# Substitutions in a minibinder against a DUF4835 protein

The target was a DUF4835 domain-containing protein from Flavobacteriales. Its site lay mainly on β-strands, where a valine and a phenylalanine formed a small hydrophobic patch among polar and charged residues.

Target sequence, possibly one domain of the protein: MHKIFLITLLFVFGKFVSAQELQATVVVNAERMTDVNPQIFKNLQTKVNELLNNTNWTNEKYLPQEKIECNFFFNVSEFNMNTNVVVATLQVQASRPVYNSTYSSPLININDNHVSFKFLEFEQLIYDQNSFTSNLVSLVAFYANIIIGLDKDSYSELSGTKYLTTASNIMTLAQTSGYKGWSQNEGNNNNRYFLISDLNSNTYLPYRKAIYEYHYKGLDVMNEDLKKGKEEIFNAIKTLSALQNIRPNALLTRMFFDAKTDEIVSIFTGGPEMNNAELLTILNRISPLNSTKWNTIK

Starting 83-residue minibinder: MSKKKARLKVFEAEGNLFVIFVENGEAKIIKKMSLEDETLEELLAEVRALFKEYGEEYGDFDEEELEELLEQVKKFYEKYKNS

In silico complex, binder last:
Amino acid sequence: MHKIFLITLLFVFGKFVSAQELQATVVVNAERMTDVNPQIFKNLQTKVNELLNNTNWTNEKYLPQEKIECNFFFNVSEFNMNTNVVVATLQVQASRPVYNSTYSSPLININDNHVSFKFLEFEQLIYDQNSFTSNLVSLVAFYANIIIGLDKDSYSELSGTKYLTTASNIMTLAQTSGYKGWSQNEGNNNNRYFLISDLNSNTYLPYRKAIYEYHYKGLDVMNEDLKKGKEEIFNAIKTLSALQNIRPNALLTRMFFDAKTDEIVSIFTGGPEMNNAELLTILNRISPLNSTKWNTIK
Amino acid sequence: MSKKKARLKVFEAEGNLFVIFVENGEAKIIKKMSLEDETLEELLAEVRALFKEYGEEYGDFDEEELEELLEQVKKFYEKYKNS
């Protein structure tokens, strides 16, 4: 590496400049809205992108290279030109880099199938943590804080609690809006109310502990000691399995596997060989909908 | 102003594969393909072609990125077929 000292110096300085926590990609797919000026949806994408990437979501100074890679994909199904109400689905994904690797592990993969909000074409998206401003801002800020909370948990046990509390406060403020997804009595046990209530509940601590064990103790060790990394990931799955005894078919258990099923199959399909009989027994008990995939593990 | 890497991403929604070009934090859908109507070979070939086209224009795409994109396409296709 004959150019290392100059390239290394520039690379180090570039890494210490960033102040924002998220590196979000925002996509608005409005192809079904053929009778609407498409510029409103381009503006929606731009404004959500600016809100996510330019807000300082934390009060702490972090290393600039610690930006959290995430995706917000809005799939618009309806737009009312009289009320300016958008109806969409929202897919939220986040990844977490693995120590000493170019691979990023899926941390979050959430589908929110019942999203609606008012959006005016030239609206400014203003986040105020102490008041409700719009449902769009509440939705975006809610998931941003969950991403940061779970990302922090993945590096240090339960370190994301501040951000999960902030997401709960956003939910509480948004309950007064009349929009669906923020309240307990909506006939949907998998809405945003239950998501954040569970994340802040002591009953579901095994989920947050499993995130830490899986990433920090497991994946981050894999490139140095593959067998130890696999053992720690198995231990994380056992930690998560405590939820099945308390809350069968828990939302957070499904969310864990929505993100990690394919990764887990890949981890345990190769060598070195583990006691896969116990692993398969646990996986088929706590995530039986994925049993076809579990049974491909040798 | 920091240089930002241009890159391609793939995303799945409602049985469609979307190829997304990201430059300077701005995303654009550059292709939509049906997971029902297209074969896996057709999906992979189109992603390779787009990767080459945008890689030639922007010059910072590498083979490892391509392999990651193709693996994501395979995973989306397999998930769709098994649903």

The binder met the site with three strands, setting its Phe11, Ala13, Phe18, Ile20 and Ile29 over the target's Val27 and Phe73. Each mutant was made from the best design so far, the template, and compared with it. All structures and binding effects were computed, and none was tested experimentally.

## Phenylalanine 11 to tyrosine and alanine 13 to serine

With phenylalanine 11 changed to tyrosine and alanine 13 to serine, recognition of the target was predicted to deteriorate. Both original first-strand residues lay against target Phe73. The mutant could not be placed reliably, so a penalty for bringing hydroxyl groups near that ring remained an inference.

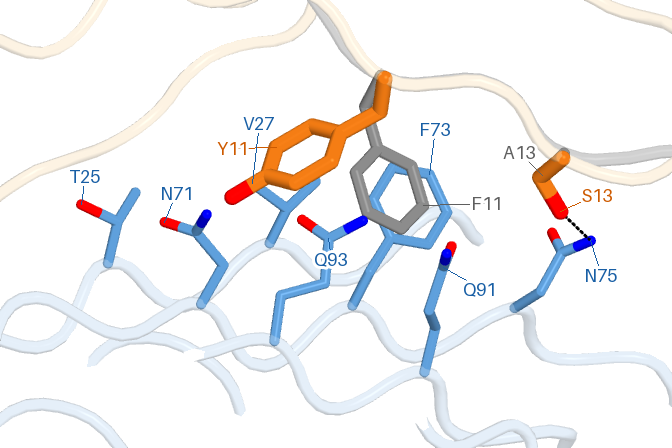
Phenylalanine 11 to tyrosine and alanine 13 to serine, with old side chains gray, new ones orange, and target residues, including Phe73, blue. Only one of the repeated predictions is pictured each time, with dashes for its possible hydrogen bonds; some don't hold up in repeat predictions, and the text doesn't count them.

## Alanine 13 to leucine and glutamate 14 to arginine

Alanine 13 to leucine with glutamate 14 to arginine left a far weaker predicted binder. In the template, loop residue Glu14 paired with target Arg32 and hydrogen-bonded to target Asn75. An arginine might have repelled Arg32, but no dependable binding geometry emerged, and the leucine's share was unknown.

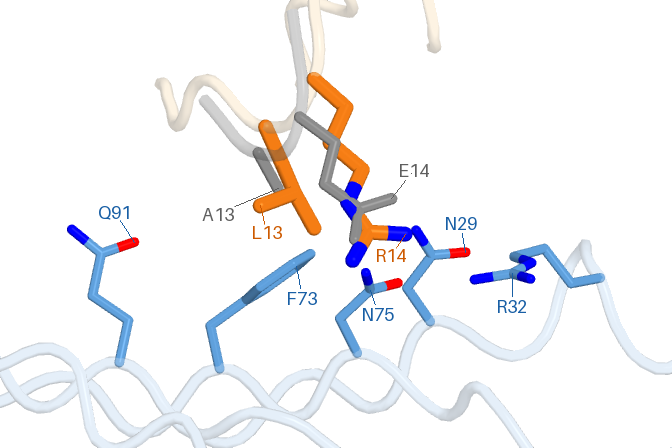
Alanine 13 to leucine and glutamate 14 to arginine near target Arg32, Phe73 and Asn75.

## Phenylalanine 11 to tyrosine and glutamate 26 to serine

Phenylalanine 11 to tyrosine with glutamate 26 to serine greatly weakened predicted binding. Binder Phe11 had rested on target Phe73, Gln91 and Gln93, whereas binder Glu26 only grazed the surface. The mutant's placement was uncertain, but two setbacks involving Tyr11 suggested that its hydroxyl was poorly accommodated.

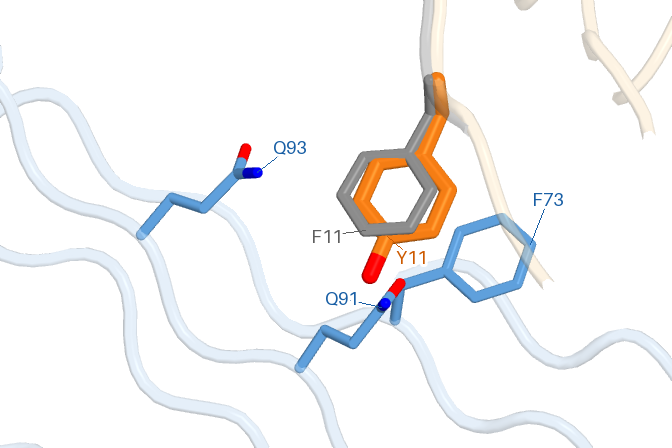
Phenylalanine 11 to tyrosine, overlaid on the template's pose, near target Phe73, Gln91 and Gln93.

## Alanine 13 to phenylalanine

With alanine 13 changed to phenylalanine, the binder was expected to bind far more strongly. The alanine had touched target Phe73, while the new ring reached target Asn75 and Thr89, probably covering surface that a methyl group could not. The gain came although binder Glu14 lost its hydrogen bond to Asn75. This mutant became the template.

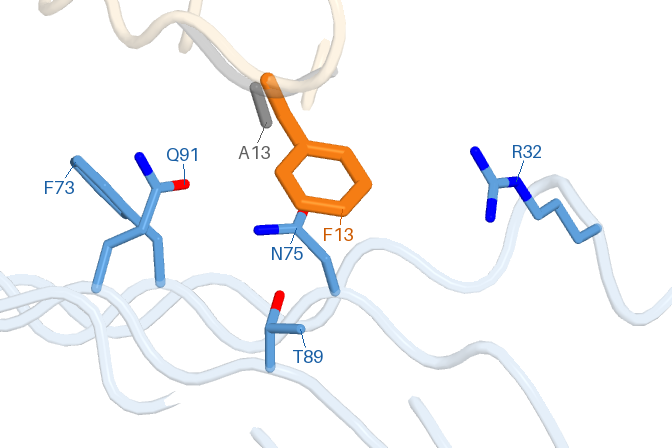
Alanine 13 to phenylalanine near target Phe73, Asn75 and Thr89.

## Lysine 3 to asparagine

After changing lysine 3 to asparagine, predicted binding was comparable, and the template was retained. This loop position loosened its contact with target Pro64, which apparently contributed little.

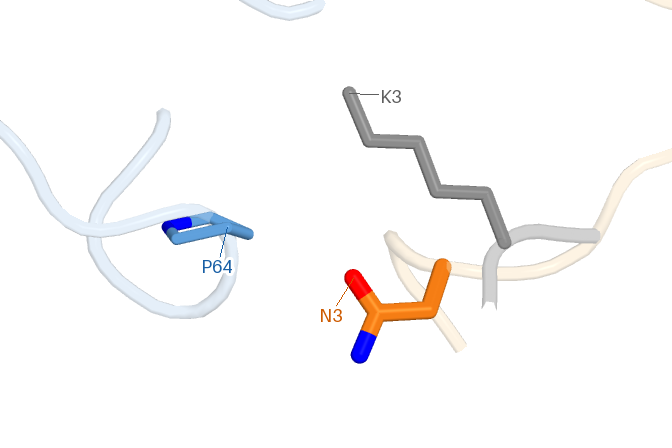
Lysine 3 to asparagine beside target Pro64.

## Phenylalanine 18 to arginine and glutamate 64 to leucine

With phenylalanine 18 changed to arginine and glutamate 64 to leucine, recognition was predicted to deteriorate sharply. On the binder's second strand, Arg18 formed a salt bridge with target Glu31 but gave up the ring's packing against target Asn29 and Glu31, seemingly a poor exchange. Binder Leu64 also could not keep the hydrogen bond to target Thr102, and binder Lys9 lost its salt bridge.

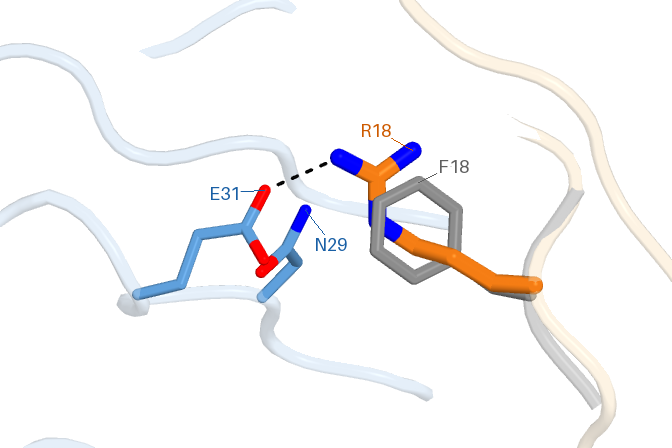
Phenylalanine 18 to arginine beside target Asn29 and Glu31.

## Phenylalanine 13 to alanine and lysine 79 to glutamate

Phenylalanine 13 to alanine with lysine 79 to glutamate produced a much weaker predicted binder. The alanine touched target Asn75 but not Thr89, and the binder shifted. Since its helical position 79 made no lasting target contact, the missing ring was the likelier cause.

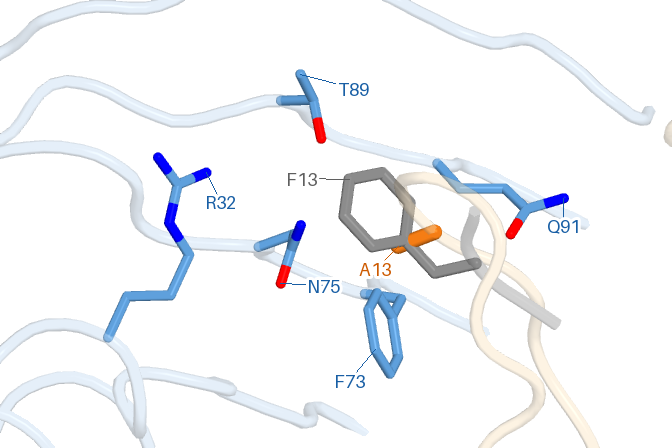
Phenylalanine 13 to alanine near target Asn75 and Thr89.

## Phenylalanine 18 to tyrosine and aspartate 62 to glutamate

Phenylalanine 18 to tyrosine with aspartate 62 to glutamate strengthened predicted binding. Binder Tyr18 kept a ring against target Glu31 and added a hydrogen bond to it, plausibly suiting this polar edge of the patch. Binder position 62, in a loop, had no persistent target contact, though its effect was not isolated. Both substitutions entered the template.

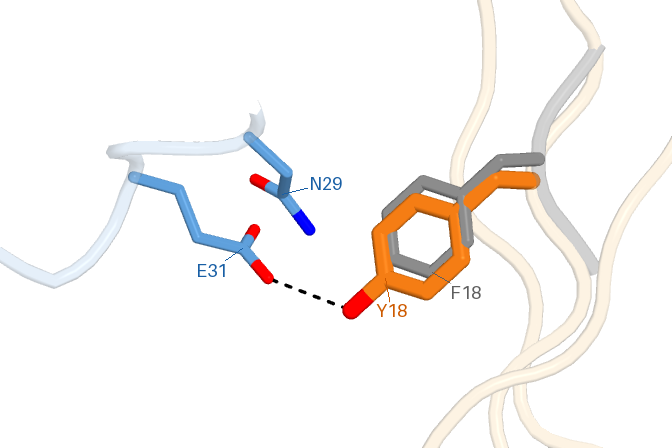
Phenylalanine 18 to tyrosine beside target Asn29 and Glu31.

## Phenylalanine 11 to leucine and phenylalanine 13 to alanine

With phenylalanine 11 changed to leucine and phenylalanine 13 to alanine, the binder was expected to bind far less strongly. The leucine still met target Phe73, but the alanine relinquished target Asn75 and Thr89. The binder moved and its Tyr18 parted from target Glu31, suggesting again that Phe13 helped to set its orientation.

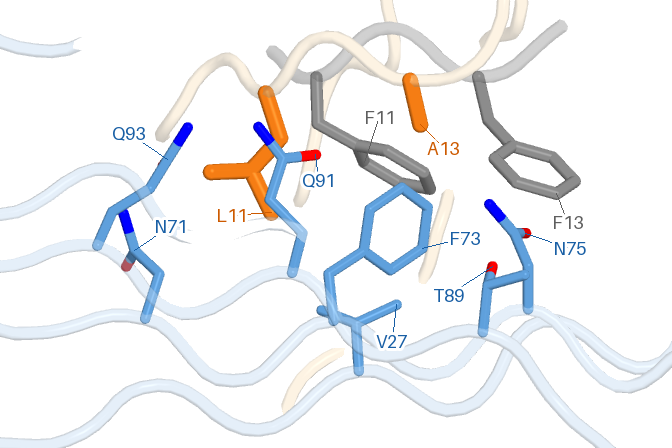
Phenylalanine 11 to leucine and phenylalanine 13 to alanine near target Phe73, Asn75 and Thr89.

## Isoleucine 20 to valine and lysine 28 to glutamate

After changing isoleucine 20 to valine and lysine 28 to glutamate, predicted binding was better. The second-strand valine kept contact with target Val27 but left Phe73. Binder Tyr18 now reached that ring, and binder Phe11 gained target Val27 and Asn71, so the smaller side chain may have let its neighbors settle closer. Binder position 28 stayed off the interface, although a charge effect remained possible. Both substitutions were carried forward.

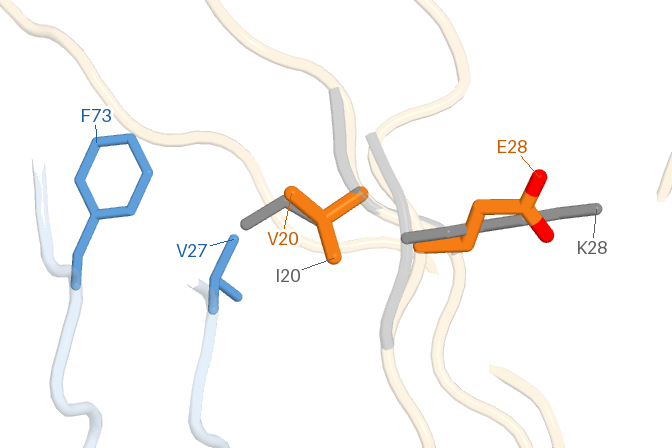
Isoleucine 20 to valine and lysine 28 to glutamate, with target Val27 and Phe73.

## Glutamate 46 to aspartate

With glutamate 46 changed to aspartate, recognition was predicted to continue essentially unaltered. Neither side chain engaged the target from the binder's first helix. Binder Tyr18 lost a hydrogen bond to target Asn29 at no evident cost, and the template was retained.

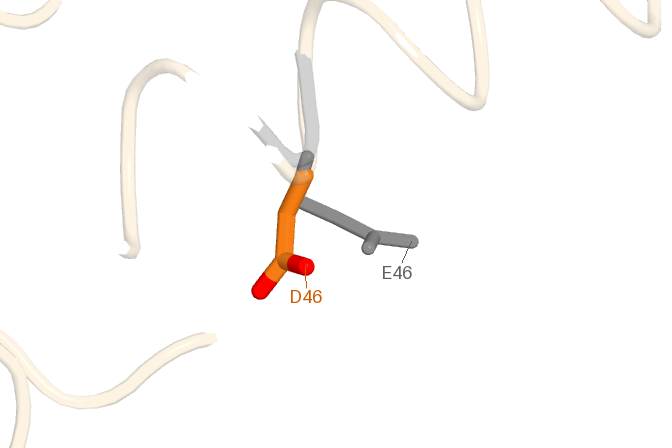
Glutamate 46 to aspartate, with no target residue near enough to draw.

## Arginine 7 to serine and tyrosine 18 to lysine

Arginine 7 to serine with tyrosine 18 to lysine left a far weaker predicted binder. The serine lost the first-strand arginine's salt bridge to target Glu69. The lysine paired with target Glu31 but lacked the tyrosine's contacts with target Asn29 and Phe73. Either loss could have mattered.

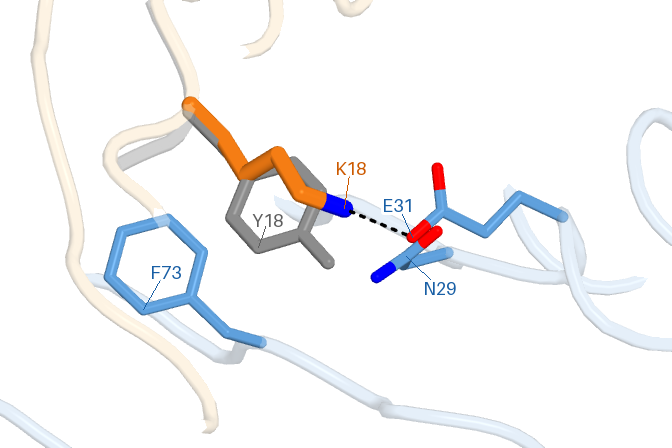
Tyrosine 18 to lysine near target Asn29, Glu31 and Phe73.

## Tyrosine 18 to histidine and valine 20 to leucine

Tyrosine 18 to histidine with valine 20 to leucine severely weakened modeled binding. The shorter histidine only brushed target Asn29 and Glu31, losing both hydrogen bonds. The leucine reached target Phe73 but perhaps crowded the interface, as binder Phe11 and Phe13 lost target Asn71 and Thr89, respectively.

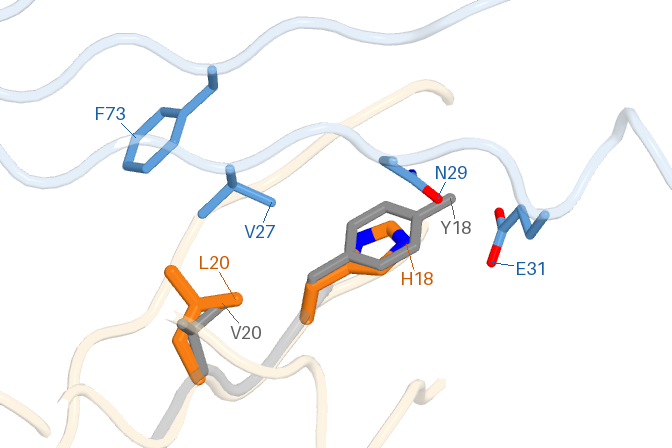
Tyrosine 18 to histidine and valine 20 to leucine near target Val27, Asn29, Glu31 and Phe73.

## Lysine 9 to serine and glutamate 12 to leucine

With lysine 9 changed to serine and glutamate 12 to leucine, the binder was expected to bind much less strongly. The first-strand lysine had hydrogen-bonded to target Thr25 and Asn71 and paired with Glu69; serine reached none of them. Binder Arg7 also lost Glu69. Binder Leu12 preserved the backbone hydrogen bond to target Gln91, making the lysine's removal the more probable cause.

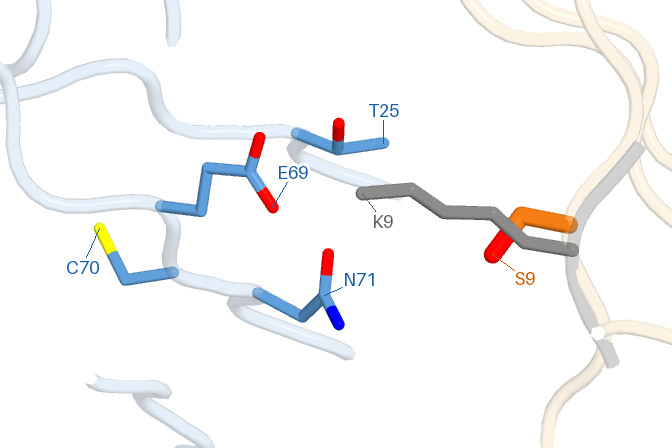
Lysine 9 to serine near target Thr25, Glu69 and Asn71.

## Glutamate 26 to tyrosine and lysine 75 to serine

After changing glutamate 26 to tyrosine and lysine 75 to serine, computed binding was comparable. The third-strand tyrosine lost a marginal contact with target Thr46, while the second-helix serine replaced packing against target Asp262 with a hydrogen bond. Both positions seemed tolerant, and neither substitution was kept.

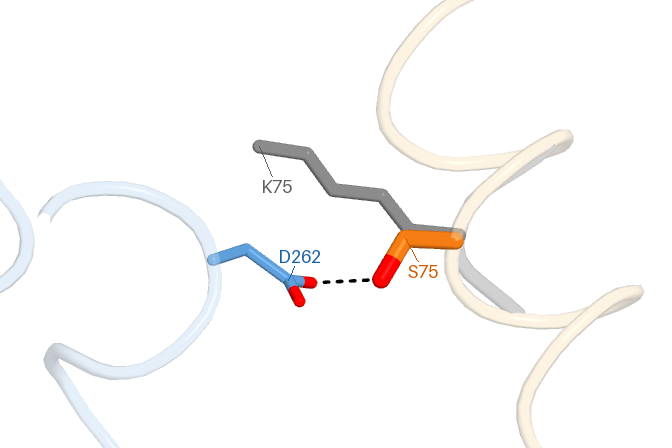
Lysine 75 to serine beside target Asp262.

## Lysine 9 to arginine and tyrosine 18 to phenylalanine

With lysine 9 changed to arginine and tyrosine 18 to phenylalanine, recognition was predicted to deteriorate greatly. The arginine held target Glu69 and Asn71 but lost Thr25, and the phenylalanine lacked the hydroxyl for hydrogen bonds to target Asn29 and Glu31. Each conservative substitution thus removed specific polar contacts.

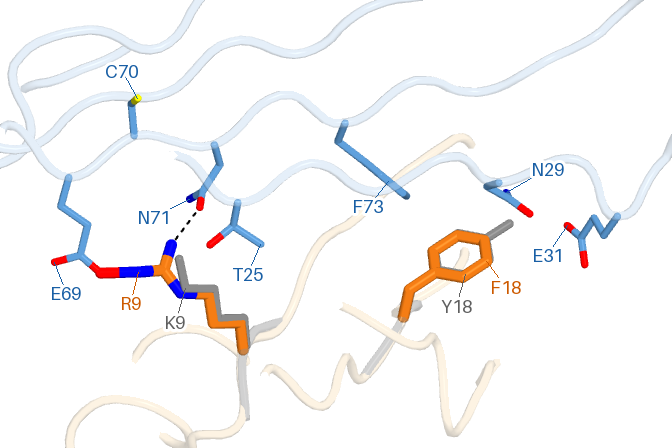
Lysine 9 to arginine and tyrosine 18 to phenylalanine near target Thr25, Asn29, Glu31 and Glu69.

## Lysine 9 to arginine and phenylalanine 13 to tyrosine

Lysine 9 to arginine with phenylalanine 13 to tyrosine gave a far weaker predicted binder. The arginine again lost target Thr25, whereas the tyrosine kept the packing against target Asn75 and Thr89. The broad guanidinium group probably fitted less well than lysine's compact amine, although a cost from the hydroxyl could not be excluded.

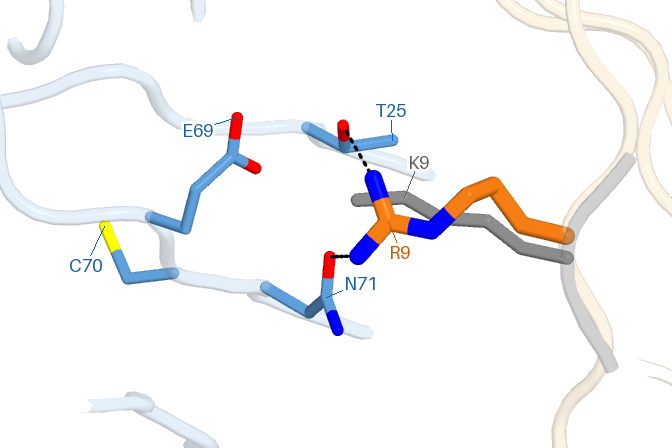
Lysine 9 to arginine near target Thr25, Glu69 and Asn71.

## The resulting design and the target's preferences

The best design combined alanine 13 to phenylalanine, phenylalanine 18 to tyrosine, isoleucine 20 to valine, lysine 28 to glutamate and aspartate 62 to glutamate. Its interface was modeled with confidence, and its predicted binding far exceeded that of the starting design.

Final sequence: MSKKKARLKVFEFEGNLYVVFVENGEAEIIKKMSLEDETLEELLAEVRALFKEYGEEYGDFEEEELEELLEQVKKFYEKYKNS

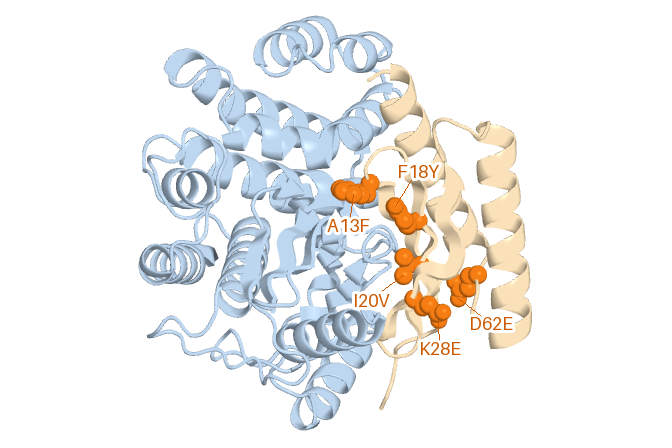
The final complex, with the target pale blue, the binder pale orange and substituted side chains as orange spheres.

The predictions favored three aromatic binder residues: Phe11 over target Val27, Asn71 and Phe73; Phe13 against target Asn75 and Thr89; and Tyr18 touching target Phe73 while hydrogen-bonding to Asn29 and Glu31. Only the benefit of Phe13 was isolated. Beside these rings, a small hydrophobic residue such as Val20 appeared preferable.

Around this center, the favored design matched charges, pairing binder Arg7 and Lys9 with target Glu69, binder Glu14 with target Arg32, and binder Lys32 with target Glu31. Position 9 seemed to need lysine's shape as well as its charge.

On the evidence of paired substitutions, the predictions argued against tyrosine at binder position 11, loss of the ring at 13, charged residues or histidine at 18, charge reversal at 14, serine at 7, and serine or arginine at 9.